# Side chains at a minibinder interface with a fungal glyoxalase-domain protein

A tyrosine on a loop is the landmark of this binding site, with a leucine and a histidine nearby and charged residues on the neighbouring helices. It belongs to our target, a fungal glyoxalase/fosfomycin resistance/dioxygenase domain-containing protein, which we pair with an 82-residue minibinder. Every structure and outcome here is computed rather than measured.

The target: MAQLQPKKPQSFSGINHLKLPCHDILETGRFYETIFPMTRILQYNHYTPDHKLFAIMLTHEPTKLIIELRHVPGQAEAQKGWDPITWGVGTRADLEEWGMWLDGHAVKRSKIFTGIKGWVMACEDPDGRIVRLYVEDEDHEWTDHPDQDEYWLGTIVANPTQES

The starting binder: MKSFVKAAVKFLEELVENGDLTEKQKLQIKNMADYFEDKYDVDDDDVEYDEEMIKAVVKQAEGFPMIDMDKFYQFVQEKANQ

Predicted complex (target, then binder):
Amino acid sequence: MAQLQPKKPQSFSGINHLKLPCHDILETGRFYETIFPMTRILQYNHYTPDHKLFAIMLTHEPTKLIIELRHVPGQAEAQKGWDPITWGVGTRADLEEWGMWLDGHAVKRSKIFTGIKGWVMACEDPDGRIVRLYVEDEDHEWTDHPDQDEYWLGTIVANPTQES
Amino acid sequence: MKSFVKAAVKFLEELVENGDLTEKQKLQIKNMADYFEDKYDVDDDDVEYDEEMIKAVVKQAEGFPMIDMDKFYQFVQEKANQ
């Protein structure tokens, strides 16, 4: 029997996947597969009607995270410096291990700096996108004097008003 | 013996040339071969039965129903053991 008053649907399972524009999807794919614990799903490659690879898919099986890297050079250039993703990690020691790992792969990163509920480290992917790693700490006390790291606010505050 | 990845790439190339595949299927198989060549060093013949590498290659190939996995595994194991 049809409902007379619709109500907000409850079927909602979170984020199915994230989409990231890229200058070079294979280069960026190698980065996410090498640096992060992600794996390509080759059967889900996306091709144009004229048979050009335009998107690739990566997953992190334990969390069911899926990202899609899409060949859109103009949008990738427009999003340089954009900060869309914060990955969660386990402990402060894990975050420090991530720092050493990124250094060993010559990935540009910030120092570890304070966030609201814990500690944050930012790094850059091949498209100049900012990707953060975050650990929550129950004993963390955030102050109103955040670190002076260039990555603290990303690009959001860099030009919040009109410039002449 | 030759590397596992080199044998896998050879199988896929032969499948594209000799298999009864659609144009879309050929494209998928060719891109998989290219992925293996890029990710692994196909000229490194001293890799013998790296279990993690074999598992990863097999898992990718299993996603493609036009690949006969029994023939794939036998071909790759034969080449890796010679």
């Amino acid at each position: 029997m049809a409902q007379l008053q619709p109500k907000k649907p409850q079927s909602f399972s979170g984020i199915n996947h994230l989409k990231l524009p890229c200058h070079d999807i294979l280069e960026t794919g190698r980065f996410y597969e090498t640096i992060f614990p992600m794996t390509r799903i080759l059967q889900y490659n996306h091709y144009t009607p004229d048979h050009k690879l335009f998107a690739i898919m990566l997953t992190h099986e334990p969390t069911k995270l899926i990202i899609e890297l899409r060949h859109v050079p103009g949008q990738a250039e427009a999003q340089k410096g954009w900060d869309p993703i914060t990955w969660g990690v386990g402990t402060r020691a894990d975050l420090e291990e991530w720092g050493m790992w990124l250094d060993g792969h010559a990935v540009k990163r910030s120092k570890i700096f304070t966030g609201i509920k814990g500690w944050v480290m930012a790094c850059e992917d091949p498209d100049g996108r900012i990707v953060r790693l975050y650990v929550e700490d129950e004993d963390h006390e955030w102050t109103d004097h955040p670190d002076q790291d260039e990555y603290w606010l990303g690009t959001i505050v860099a030009n919040p008003t009109q410039e002449s | 013996m030759k590397s596992f990845v080199k044998a896998a790439v050879k199988f896929l190339e032969e499948l594209v040339e000799n298999g009864d595949l659609t144009e879309k299927q050929k494209l998928q198989i060719k891109n998989m071969a290219d992925y293996f060549e890029d990710k692994y060093d196909v000229d490194d013949d001293d890799v013998e039965y790296d279990e993690e590498m074999i598992k990863a290659v097999v898992k990718q190939a299993e996603g493609f129903p036009m690949i006969d996995m029994d023939k794939f595994y036998q071909f790759v194991q034969e080449k890796a053991n010679q």

That tyrosine is the target's Tyr47. The binder's second helix runs from it past the target's Leu42 to Glu33 and Arg30, while the third helix and the following loop also meet Leu42. We compare each variant with the working design, the best so far.

Variant 1. For Gln60→Phe + Gly63→Ser, the model predicts greatly impaired binding. In the third helix, the binder's Gln60 hydrogen-bonds to the backbone of the target's Arg40 and Leu42, while Gly63 grazes the target's Gln43. The variant cannot be placed reliably. Phenylalanine's ring cannot make those bonds, a plausible cause, though the serine may contribute.

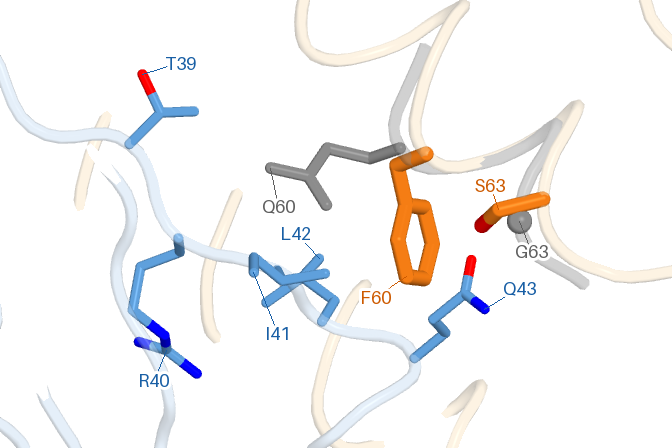
Gln60→Phe + Gly63→Ser overlaid on the earlier pose near target residues Thr39 to Gln43, with old side chains gray, new ones orange and the target's blue. Dashes in these pictures mark polar contacts in a single prediction; the text follows the consensus of the predictions, so the two can differ.

Variant 2. The predicted effect of Phe36→Leu + Lys59→Gln on binding is detrimental. The binder's Phe36 only brushes the target's Leu42, but Lys59 forms a salt bridge with the target's Glu61. Neither replacement holds a contact. The lost charge pair may explain this, as may altered packing within the binder.

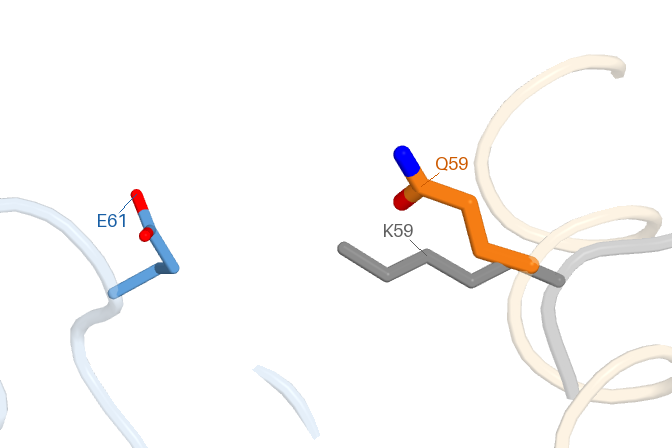
Lys59→Gln with the target's Glu61.

Variant 3. Here we examine Leu27→Tyr + Phe64→Arg, and modelled binding is sharply diminished. The binder's Leu27 rests against the target's Tyr47 and His51, and its loop residue Phe64 against Leu42 and Gln43. With both hydrophobic contacts altered, no dependable binding arrangement emerges, and we cannot apportion the blame.

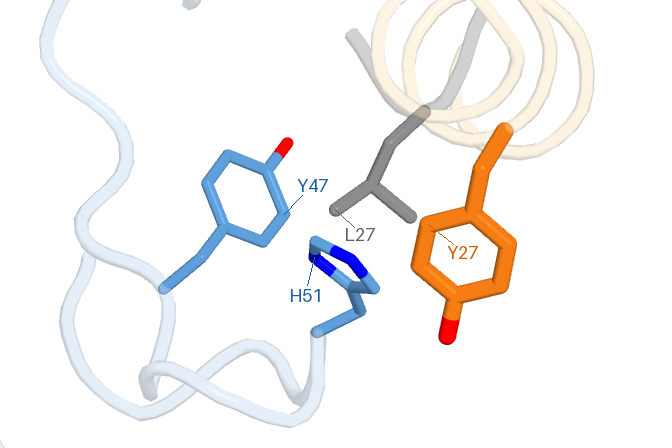
Leu27→Tyr overlaid on the earlier pose, with the target's Tyr47 and His51.

Variant 4. With Tyr35→Asn + Gln60→Ile, the predicted interface is far worse than the working design's. The binder's Tyr35 lies against the target's Glu33, Arg40 and Leu42 and hydrogen-bonds to Glu33. The model finds no convincing fit for the variant. Asparagine is probably too short to span that patch, and isoleucine lacks Gln60's hydrogen-bonding amide.

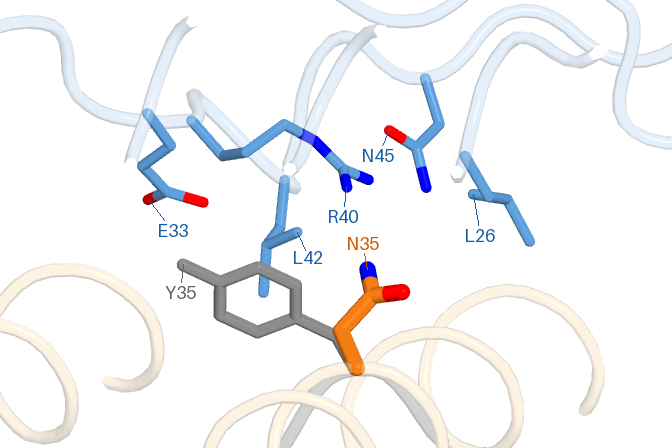
Tyr35→Asn overlaid on the earlier pose, near the target's Glu33, Arg40 and Leu42.

Variant 5. Our model estimates that Leu27→Ile + Gln28→Lys leaves binding about the same. Isoleucine keeps leucine's contacts with the target's Tyr47 and His51, and Lys28 leans on Tyr47, which glutamine only skimmed. The binder's Lys24 also reaches His51, and its Gly63 backbone bonds to the target's Gln43. These extra contacts bring no evident gain, so we keep the starting design.

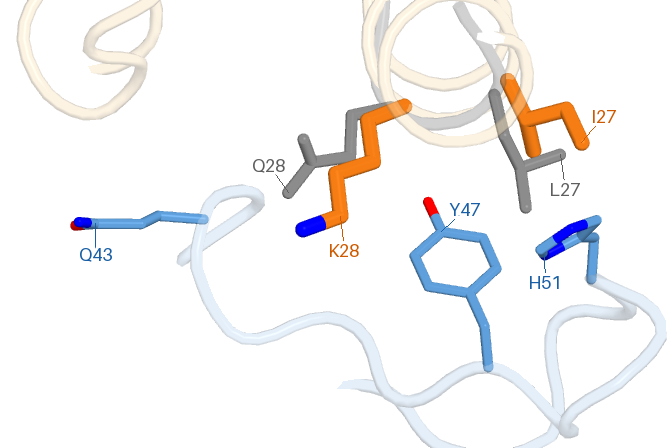
Leu27→Ile + Gln28→Lys with the target's Gln43, Tyr47 and His51.

Variant 6. For Lys24→Leu + Asn31→Asp, the model predicts improved binding. The binder's Lys24 has no lasting contact, whereas leucine settles against the target's Tyr47 and His51, plausibly because a nonpolar side chain suits those rings. Asp31 keeps asparagine's packing and hydrogen bond with Tyr47. The binder's Gln28 now meets Tyr47 too, and its Gly63 backbone bonds to the target's Gln43. Either substitution could be responsible, and both enter the working design.

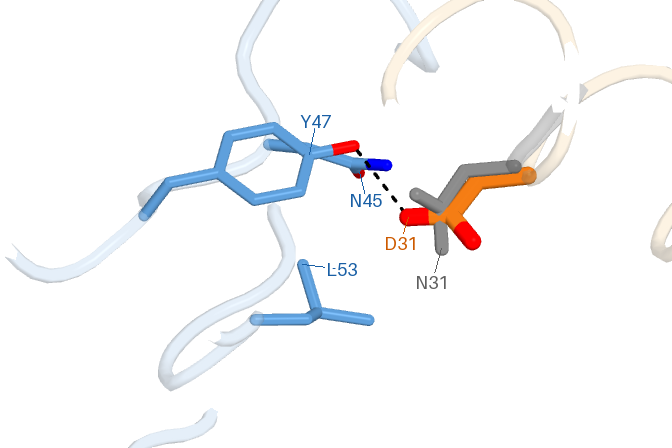
Asn31→Asp with the target's Asn45, Tyr47 and Leu53.

Variant 7. The computed effect of Leu24→Asn + Gln60→Val is strongly detrimental. Asn24 hardly reaches the target's Tyr47 and loses His51. Val60 still touches the target's Leu42 but makes no backbone hydrogen bonds, suggesting that packing alone may not replace glutamine there.

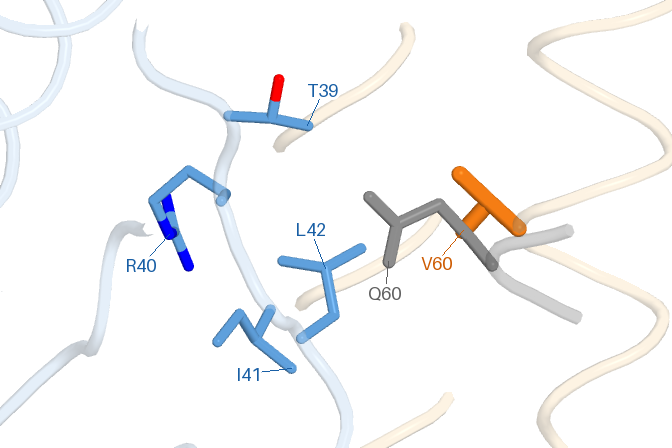
Gln60→Val with target residues Thr39 to Leu42.

Variant 8. Here we examine Glu62→Lys + Ala80→Gly, and predicted binding is essentially unaffected. These positions, in the binder's third and fourth helices, make no sustained contact with the target before or after. Neither substitution is kept.

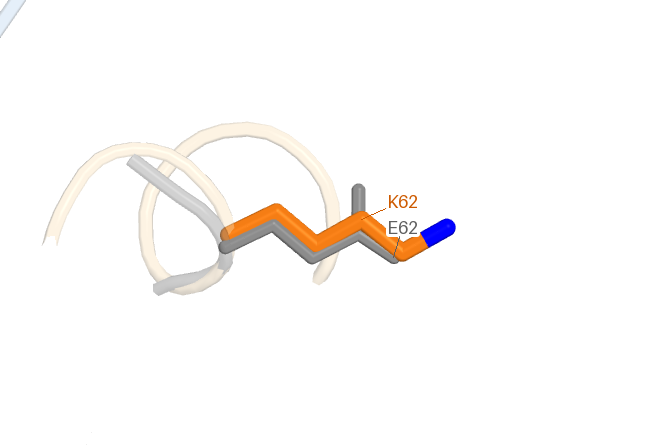
Glu62→Lys, with no target residue close enough to draw.

Variant 9. With Leu27→Val + Asp38→Glu, the predicted interface is better than the working design's. The smaller Val27 stays on the target's Tyr47 but leaves His51, and Glu38 preserves the salt bridge to the target's Arg30. The contacts do not explain the gain; perhaps valine fits better beside the binder's Leu24, or glutamate reaches its partner more easily. We carry both forward.

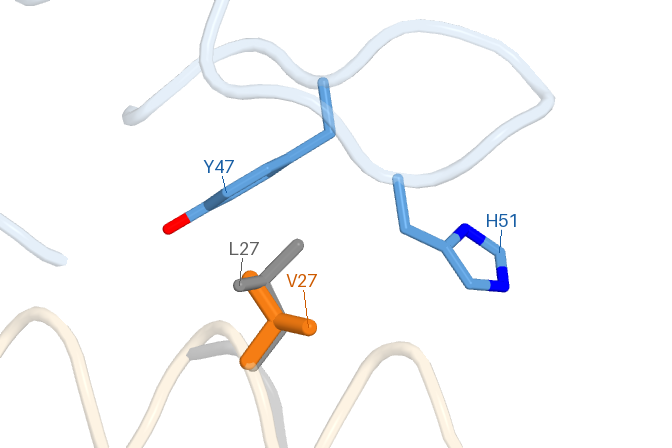
Leu27→Val with the target's Tyr47 and His51.

Variant 10. Our model estimates that Gln28→Tyr + Tyr35→Glu greatly diminishes binding. The binder's Gln28 sits against the target's Tyr47, and Tyr35 covers Glu33, Arg40 and Leu42, but the variant's placement is uncertain. Removing the ring at 35 and putting a negative charge near the target's Glu33 is a likely problem, though added bulk at 28 may also matter.

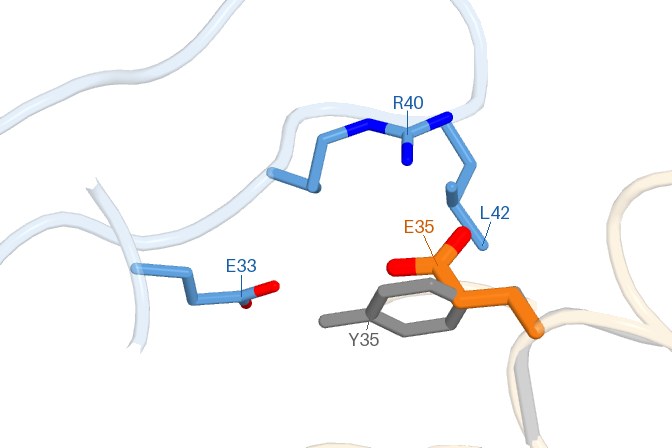
Tyr35→Glu overlaid on the earlier pose, with the target's Glu33, Arg40 and Leu42.

Variant 11. For Asp31→Tyr + Phe64→Asn, the model predicts severely impaired binding. Tyr31 leaves the target's Tyr47 for Leu26, Arg40, Leu42, Asn45 and Leu53, hydrogen-bonding to Arg40, and the binder's Gln28 gains a bond to the target's Gln43 backbone. However, Asn64 loses Leu42 and scarcely meets Gln43, and the binder's Glu38 loses its salt bridge. The new contacts apparently cannot repay the losses.

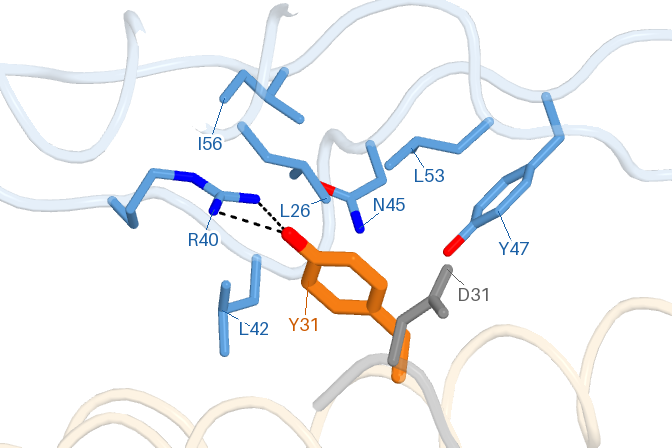
Asp31→Tyr among target residues including Leu26, Arg40, Leu42 and Tyr47.

Variant 12. The modelled effect of Leu24→Lys + Val27→Leu is unfavorable. Both restore starting residues. Leu27 regains the target's His51, but Lys24 only grazes Tyr47 and His51, where leucine nestled. At least one of the binder's Leu24 and Val27 therefore seems to earn its place.

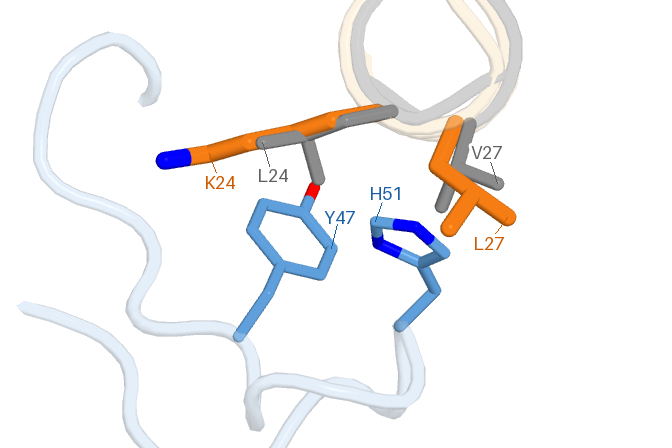
Leu24→Lys + Val27→Leu with the target's Tyr47 and His51.

Variant 13. Here we examine Glu38→Gln + Gln60→Glu, and expected binding is diminished. Gln38 touches the target's Arg30 without a salt bridge. Glu60 keeps its packing and backbone bond with the target's Leu42 but loses the bond to Arg40, perhaps because a carboxylate cannot donate hydrogen bonds. The bridge from the binder's Lys59 to the target's Glu61 also disappears.

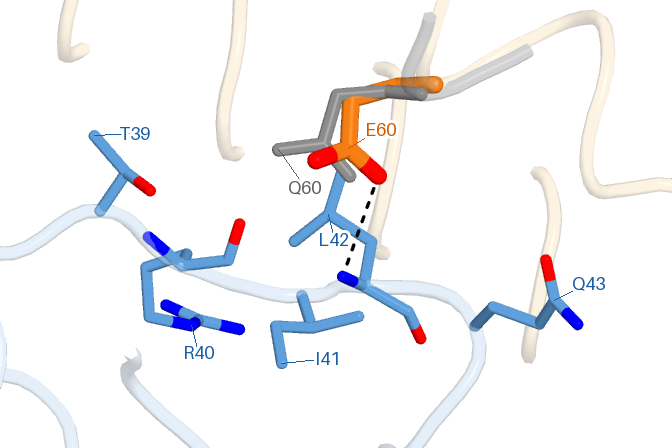
Gln60→Glu with target residues Thr39 to Gln43.

Variant 14. With Val27→Ile + Phe64→Val, the predicted interface is worse than the working design's. Ile27 adds the target's His51 to its Tyr47 contact, while Val64 loses Leu42 and only brushes Gln43. The binder's Phe36 now presses on Leu42, but that may not make up for the shorter side chain at 64.

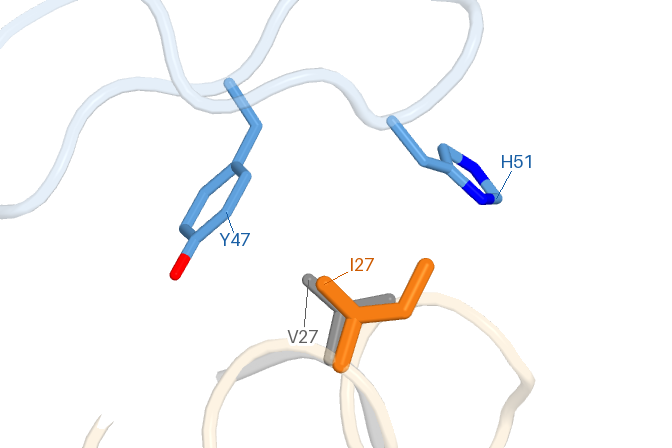
Val27→Ile with the target's Tyr47 and His51.

Variant 15. Our model estimates that Glu38→Asp + Phe64→Arg leaves binding roughly unchanged. Asp38 still pairs with the target's Arg30. Arg64 stays against the target's Gln43 and trades packing on Leu42 for a hydrogen bond to its backbone. Arginine seems tolerable here, which casts suspicion on Tyr27 in variant 3, although the surrounding sequence differs. The working design stands.

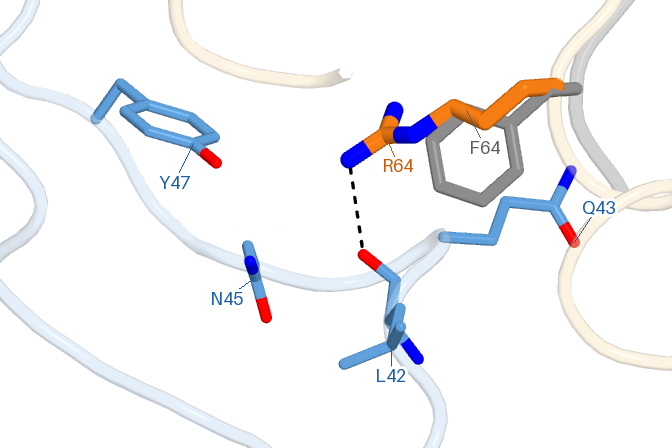
Phe64→Arg with the target's Leu42, Gln43, Asn45 and Tyr47.

The best design overall is variant 9, which carries Lys24→Leu + Leu27→Val + Asn31→Asp + Asp38→Glu. Its interface is modelled with confidence, and it is predicted to bind far better than the start.

Its sequence: MKSFVKAAVKFLEELVENGDLTELQKVQIKDMADYFEEKYDVDDDDVEYDEEMIKAVVKQAEGFPMIDMDKFYQFVQEKANQ

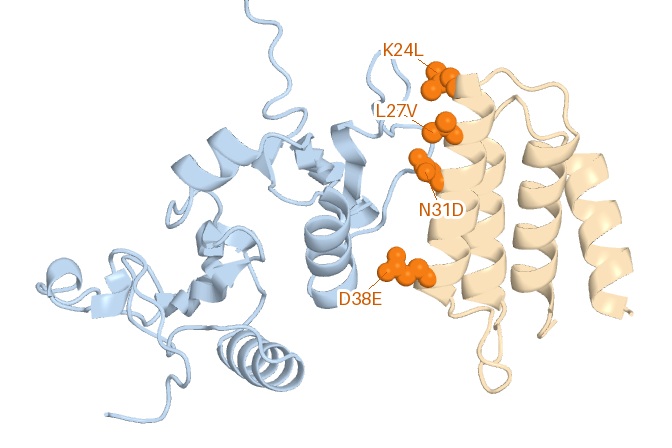
The final complex, with the target pale blue, the binder pale orange and side chains that differ from the start as orange spheres.

So what does this target want? Since the substitutions come in pairs, the preference at any one position is an inference. Around the target's Tyr47 and His51, the predictions favor aliphatic side chains, leucine at binder position 24 and valine at 27, with a small hydrogen-bonding residue such as aspartate at 31. Around the target's Leu42, they favor tyrosine at 35, glutamine at 60 to bond with the loop's backbone, and a side chain with reach at 64, phenylalanine or possibly arginine. They also favor complementary charges: an acid at 38 for the target's Arg30 and lysine at 59 for Glu61. The binder's Lys39 pairs with Glu33 but is never varied.

The predictions argue against tyrosine at 27, 28 or 31, short replacements at 35 or 64, and neutralizing the salt bridges. Most consistently, they argue against giving up the binder's Gln60, since every variant that replaces it fares worse in the model.